Scientist: The target is a DUF416 family protein from Nostoc.

Target sequence: MNLKYGQLDILEQELETLLPMHRIAFAAACCEKLYPHYDILLRIVREEGWDGEDLFRIALDEIWQFLAGKKVDVTRFRQLHFDCDQSYPSDYENVDTPEGQRAAGAILYTLELCLAPSVQQTISVAEEIHETLFEYIDYLRCESEDEYSEDISHEELVEIVSNHPFTVREMAKQSEDLQHLQETPTLTTEFLQRLRTSSENGGKSLLDLS

Starting minibinder: MTPEEFLEASARALEDAIDSDPDAFYEEQRERAREFAREVGDEEAIELRSEIRKLRSEIDKAKRERRRR

Backbone model:
């Protein structure tokens, strides 16, 4: 499998071959790669006096339990979705870290998958990954270049993003995860633990190559 | 107005909003979606919130594409 940046049509075709629970596992792995960005956002809002629970960490942990076969009350996932949506960071919350917003959005989409399987909602999770890469790599490019770099075309920017080491690693991880999901008929505890651990990456997000 | 009509109207208005004030547009649609969500069942409320959240992604993408000269 050699999935490349922007190949969402190919990703859709690959996801259509998976069982619904396997799609949720793919999405949960994506969420783990984004979650450190939400953790940063949470720390910022807590410094400003917000003292609520990290509902997104709770939701993602419960999603992994659900994947592992733990029975979860549908009412519980609906309540988590409502509570997470109420905590979704926005411009009104005086916090401006779009990476954290995308992580929160990905977890909300994955909760929706737990409530009703959907290839399109799985694509929505992958789109959060793609936007995270695009925006950050463009930020790095603009920071390191003079004002004339703003004249590159969209197609040129996509090529820069596609070839960036962050993107190359992320697409390799997604390709590996898809191949392993296609090869396993059952999401065993051992499989899920490897998928989760490799996606958590020691607390480092997809934007951290160290 | 029905939730479906609201979602269609939001999608149609997106192109104009990109050229004016896309952040304000997004916040307005999000607030309106919350109001609709109080009047519908759980499944429709989840769908409304999900579809409006996707507008944020579409706005970000359109802003980047529009920056081409």

Every structure and outcome here is a computed prediction of the interface, with nothing measured in a lab.

The first round is R30A. In the binder's second helix, Arg30 hydrogen-bonds to the backbone of target Asp85 and rests against target Tyr88. What does alanine do?

Colleague: The predicted effect is negative, and the binder has no reliable placement. A methyl group probably can't replace either the hydrogen bond or arginine's reach.

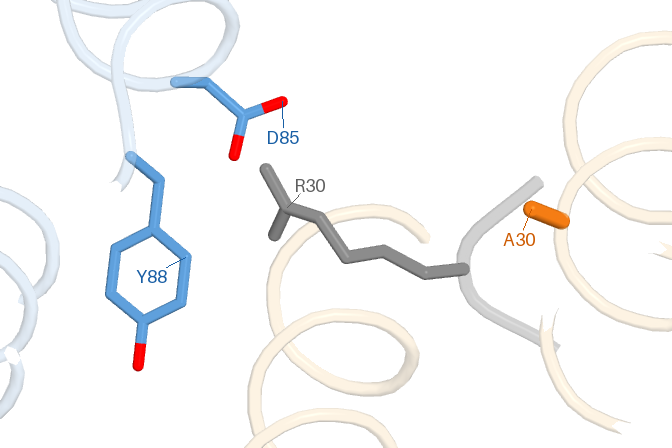
R30A beside target Asp85 and Tyr88, with the old side chain gray, the new one orange and target residues blue. Throughout, dashed lines are the polar contacts of just the one model drawn; a bond that most other predictions lack is treated as absent in the text.

Scientist: And E27Y, on the same helix? Glu27 only grazes target Ser90 and Asp91.

Colleague: It ranks lower, with an uncertain binding position. A bulky ring may not suit that loop, though such faint original contacts explain little.

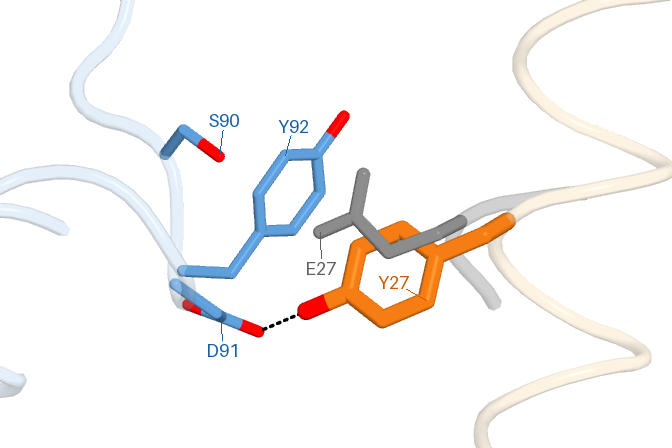
E27Y with target Ser90, Asp91 and Tyr92.

Scientist: R30K puts lysine where arginine meets the target's Asp85 backbone and Tyr88.

Colleague: Predicted affinity decreases, and the placement is unreliable. Charge alone seems insufficient: arginine's flat guanidinium group may be what lets it donate a hydrogen bond while lying against a ring.

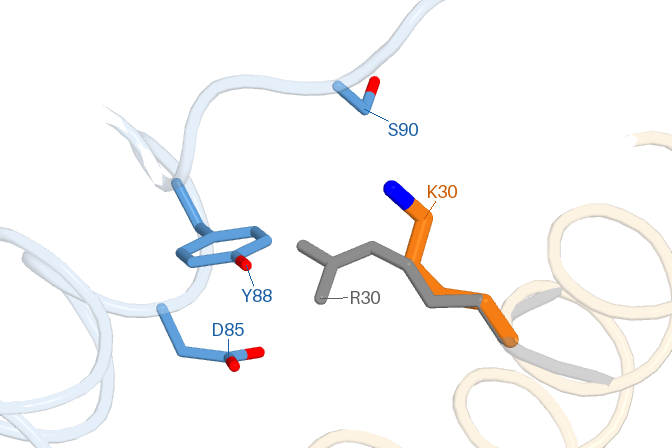
R30K laid onto the earlier pose, with target Asp85, Tyr88 and Ser90.

Scientist: In the binder's third helix, Ser50 hydrogen-bonds to target Glu112 and Gln121. How does S50R fare?

Colleague: It ranks lower, and no clear arrangement emerges. Arginine could in principle pair with Glu112, but it is probably too long for a spot that serine already spans.

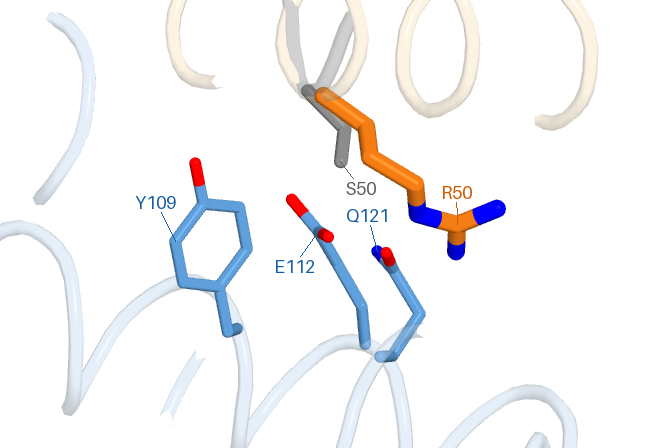
R50 from the S50R swap laid onto the earlier pose, with target Tyr109, Glu112 and Gln121.

Scientist: Next is R53W. Binder Arg53 forms salt bridges with target Asp85 and Glu112, and nestles among Tyr88, Gly105, Leu108 and Tyr109.

Colleague: The predicted effect is negative, leaving the docking in doubt. Tryptophan offers plenty of surface but no charge, so both acids would likely lose their partner.

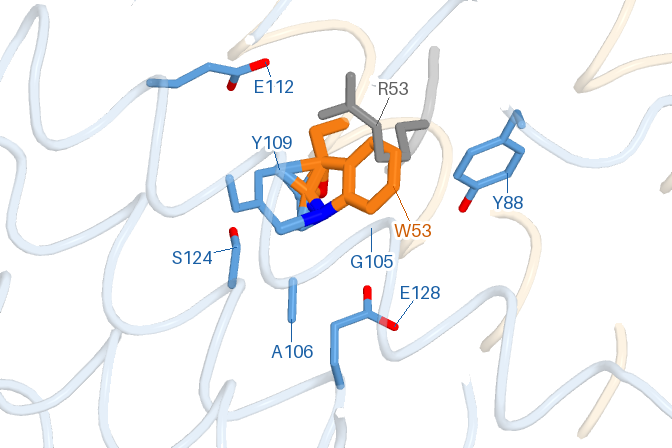
R53W with target residues including Tyr88, Gly105, Tyr109 and Glu112.

Scientist: What about E65I? Farther along that helix, Glu65 just brushes target His154.

Colleague: Predicted affinity is essentially unchanged. Isoleucine makes no lasting contact, suggesting a peripheral position. Binder Asp23 no longer sits near the like-charged target Asp91, but that brings no evident gain. The starting sequence remains the best design so far.

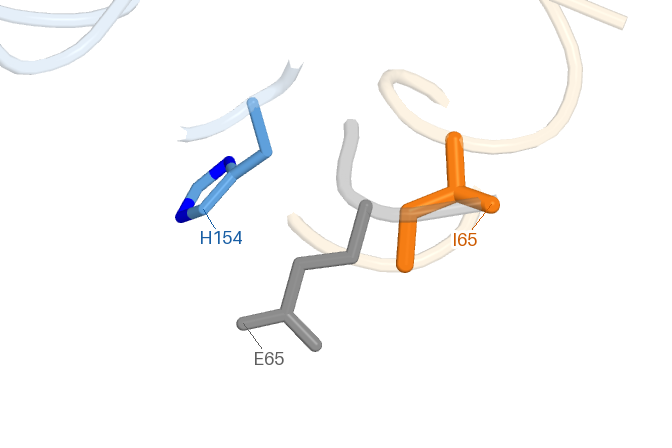
E65I with target His154.

Scientist: E47R reverses a charge in the third helix, where Glu47 has no consistent contact with the target.

Colleague: Predicted affinity increases greatly, and this becomes the best design so far. Arg47 has no consistent contact either, so the contacts don't explain it. It might improve long-range attraction to an acidic target or stabilize the binder, but both are guesses.

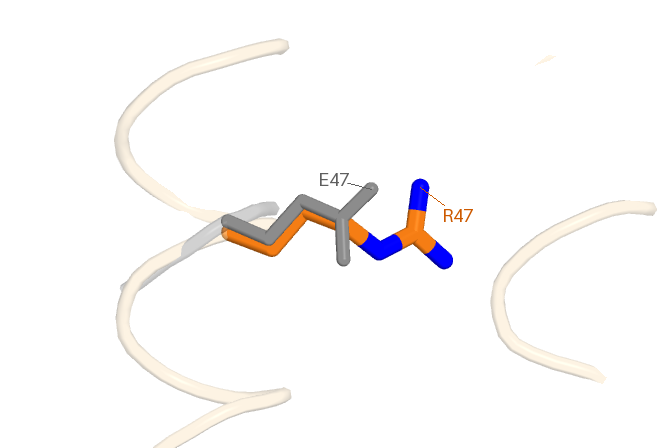
E47R, with no target residue close enough to draw.

Scientist: With Arg47 in place, the next swap is Y26F. Tyr26, in the second helix, lies against target Tyr88.

Colleague: That ranks lower. Phe26 has no stable contact and the binder shifts. Its Glu27 loses a hydrogen bond to target Ser90, and its Arg30 leaves Asp85 and Tyr88. Binder Asp60 now meets target Asp91 and Gln101, and binder Lys61 pairs with target Glu131, apparently without compensating. The tyrosine hydroxyl may help hold this helix in position.

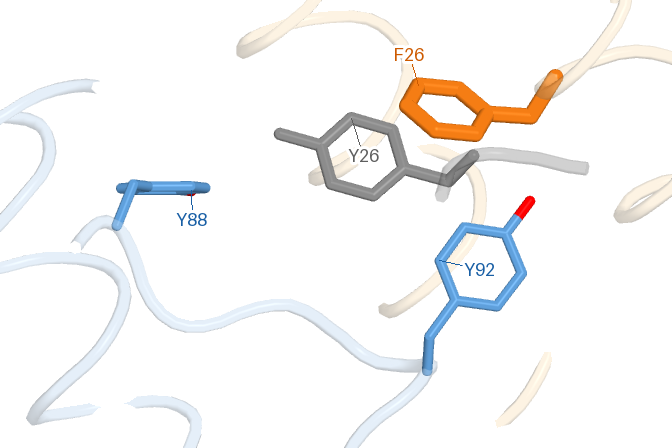
Y26F with target Tyr88 and Tyr92.

Scientist: And R49H? Arg49, in the third helix, presses against target Phe82 and Asp85 and forms a salt bridge with the latter.

Colleague: Predicted affinity decreases. His49 touches target His81 instead, and the binder moves: its Ile46 trades His81 for Gln121, its Lys54 no longer lies against Tyr109, and its Glu27 loses the bond to Ser90. Shorter and mostly neutral, histidine probably can't serve Asp85 as arginine does.

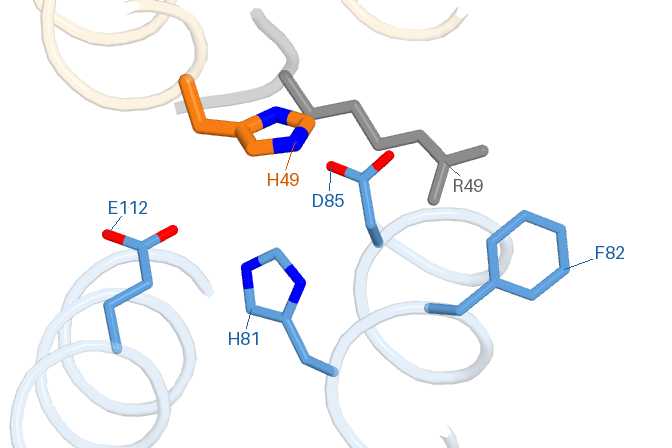
R49H with target His81, Phe82, Asp85 and Glu112.

Scientist: Near the start of the third helix, Asp42 sits against target Arg78. What happens with D42S?

Colleague: The predicted effect is strongly negative, with no dependable placement. Serine gives up both reach and negative charge, either of which could matter opposite an arginine.

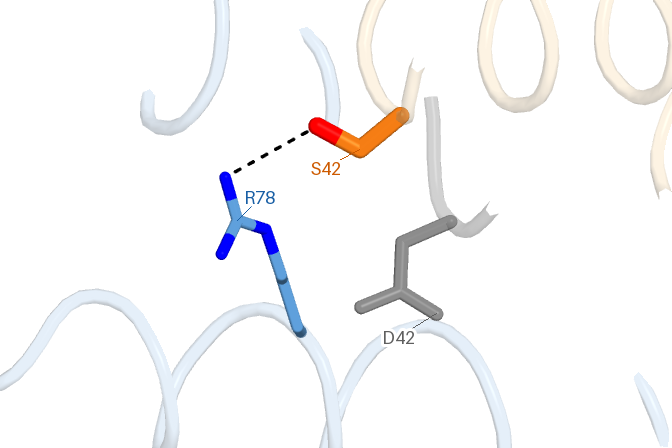
D42S with target Arg78.

Scientist: S50T keeps a hydroxyl where serine bonds to target Glu112 and Gln121.

Colleague: It ranks far lower, and the binding position is unclear. Threonine adds only a methyl group, so space may be very tight, or the branching may misalign the hydroxyl.

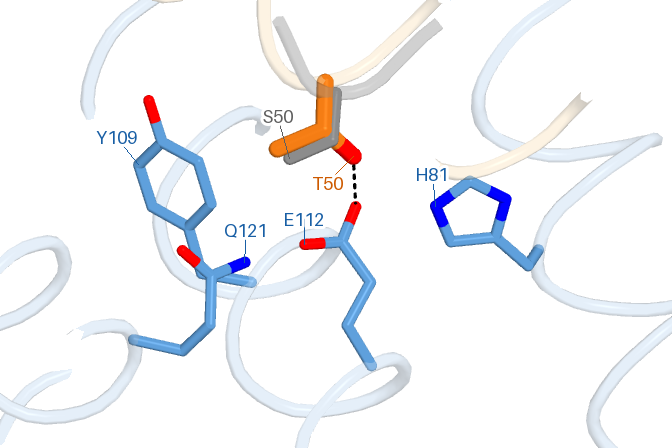
S50T with target His81, Tyr109, Glu112 and Gln121.

Scientist: D42N replaces the aspartate against target Arg78 with its amide.

Colleague: Predicted affinity decreases sharply. Asn42 still touches Arg78 and is about the same size as aspartate, which points to the missing negative charge as the cause.

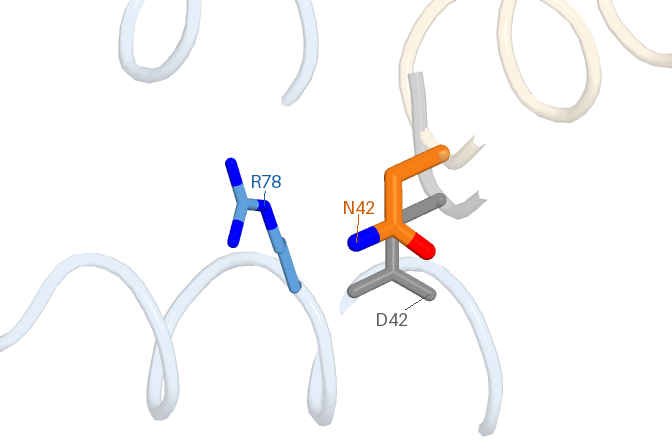
D42N with target Arg78.

Scientist: How about D60G? Asp60, in the third helix, has a salt bridge with target Arg102.

Colleague: The predicted effect is negative. Gly60 keeps no regular contact, so the ion pair is gone. Glycine also tends to loosen helices, and this round can't separate the two costs.

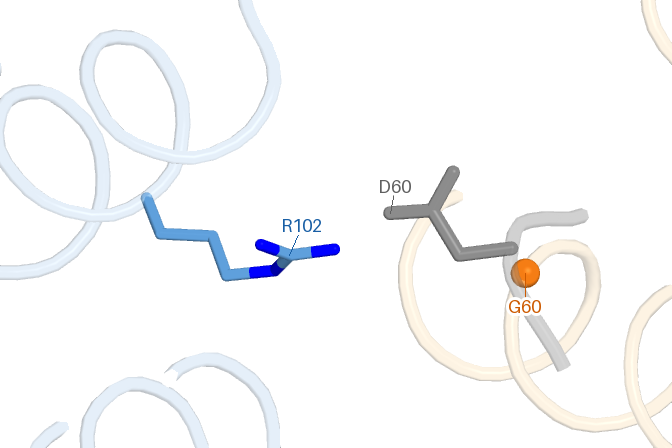
D60G with target Arg102.

Scientist: R68Y is in the binder's C-terminal loop, where Arg68 leans on target His154.

Colleague: This ranks far higher and joins E47R in the best design so far. Tyr68 hydrogen-bonds to target Asp138 and Arg141 and fits against Asp138, Ile152, His154 and Leu157. Elsewhere, binder Tyr26 gains a hydrogen bond to target Tyr88. Tyrosine likely suits this mixed patch because its ring covers the nonpolar part while its hydroxyl can both donate and accept hydrogen bonds.

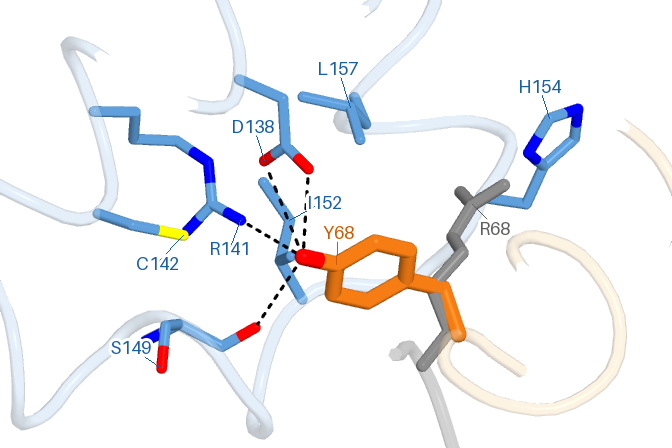
R68Y with the old binder laid onto the new pose, showing target residues including Asp138, Arg141, Ile152, His154 and Leu157.

Scientist: In that design, Asp42 makes only glancing contact with target Arg78. What does D42E do?

Colleague: Predicted affinity increases, so the swap is kept in the best design so far. Glu42 lies against Arg78 and forms a salt bridge with it, while binder Glu27 gains a hydrogen bond to target Tyr92. The extra methylene probably brings the charge within reach, consistent with the results for serine and asparagine.

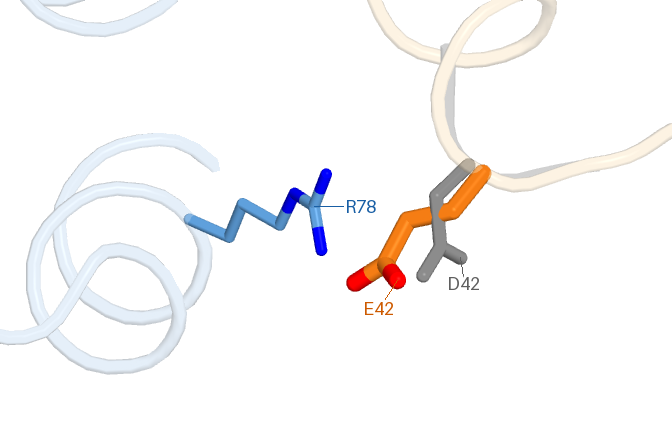
D42E with target Arg78.

Scientist: Then E42Y puts a ring in place of the glutamate paired with target Arg78.

Colleague: The predicted effect is strongly negative, and the docking becomes uncertain. Aromatic rings can stack on arginine, but every neutral residue tried here ranks lower, so the charge appears to matter more.

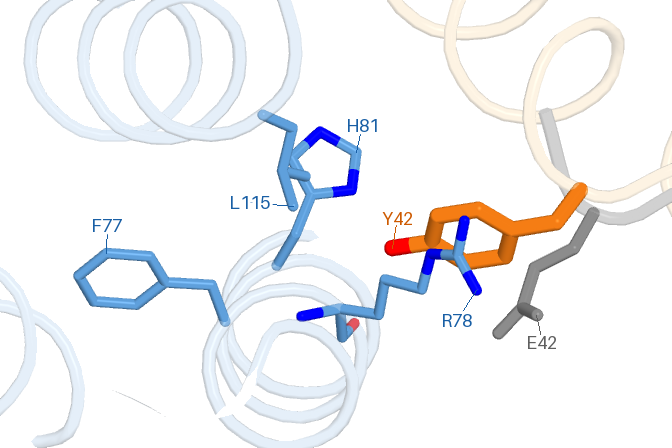
E42Y with target Phe77, Arg78, His81 and Leu115.

Scientist: And S50H, at the serine bonded to target Glu112 and Gln121?

Colleague: It ranks far lower, without a trustworthy placement. Histidine can form hydrogen bonds, but like arginine and threonine it is larger than serine, so crowding is a plausible shared cause.

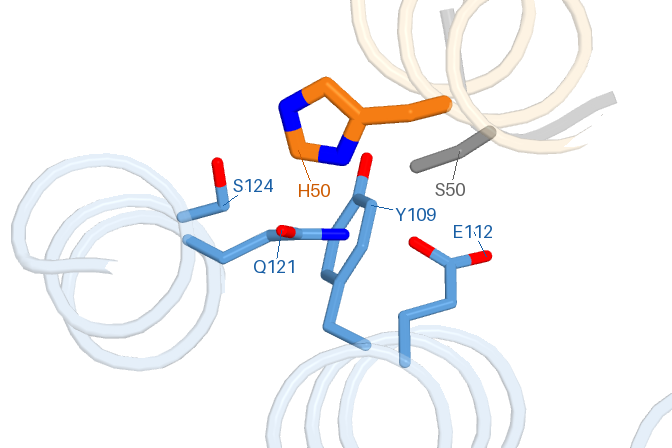
S50H with target Tyr109, Glu112, Gln121 and Ser124.

Scientist: Which design comes out best overall?

Colleague: The one carrying D42E/E47R/R68Y. It ranks far higher than the start, and its interface is predicted with confidence.

Final sequence: MTPEEFLEASARALEDAIDSDPDAFYEEQRERAREFAREVGEEEAIRLRSEIRKLRSEIDKAKRERRYR

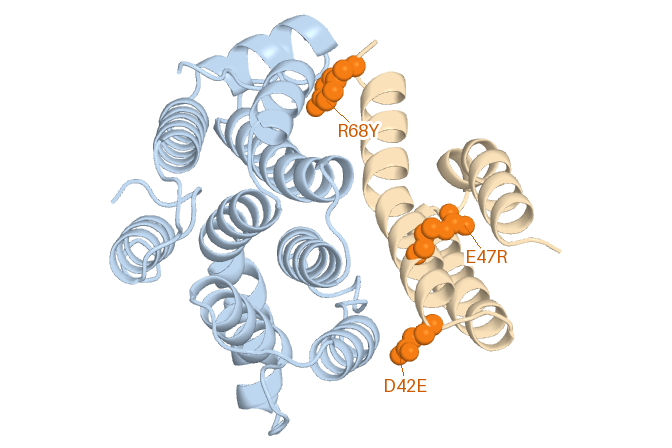
The final complex, with the target pale blue, the binder pale orange and the side chains that differ from the start as orange spheres.

Scientist: So what does this target want from a binder?

Colleague: The predictions favor arginines at binder positions 30, 49 and 53, gathered around target Asp85, with Arg53 also reaching Glu112. Position 50 does best as a small serine bonding to Glu112 and Gln121. Acids suit the target's arginines: glutamate at 42 for Arg78 and aspartate at 60 for Arg102.

They also favor tyrosine at 26, against target Tyr88, and at 68, in the patch around Asp138, Arg141 and His154. Arginine at 47 is preferred for reasons the contacts don't reveal. In the final model, binder Arg34, Lys61 and Arg64 add salt bridges to target acids, though no swap tests them.

The predictions argue against enlarging Ser50, removing the negative charge at 42 or 60, putting tyrosine at 27, dropping Tyr26's hydroxyl, or replacing the central arginines, even with lysine at 30.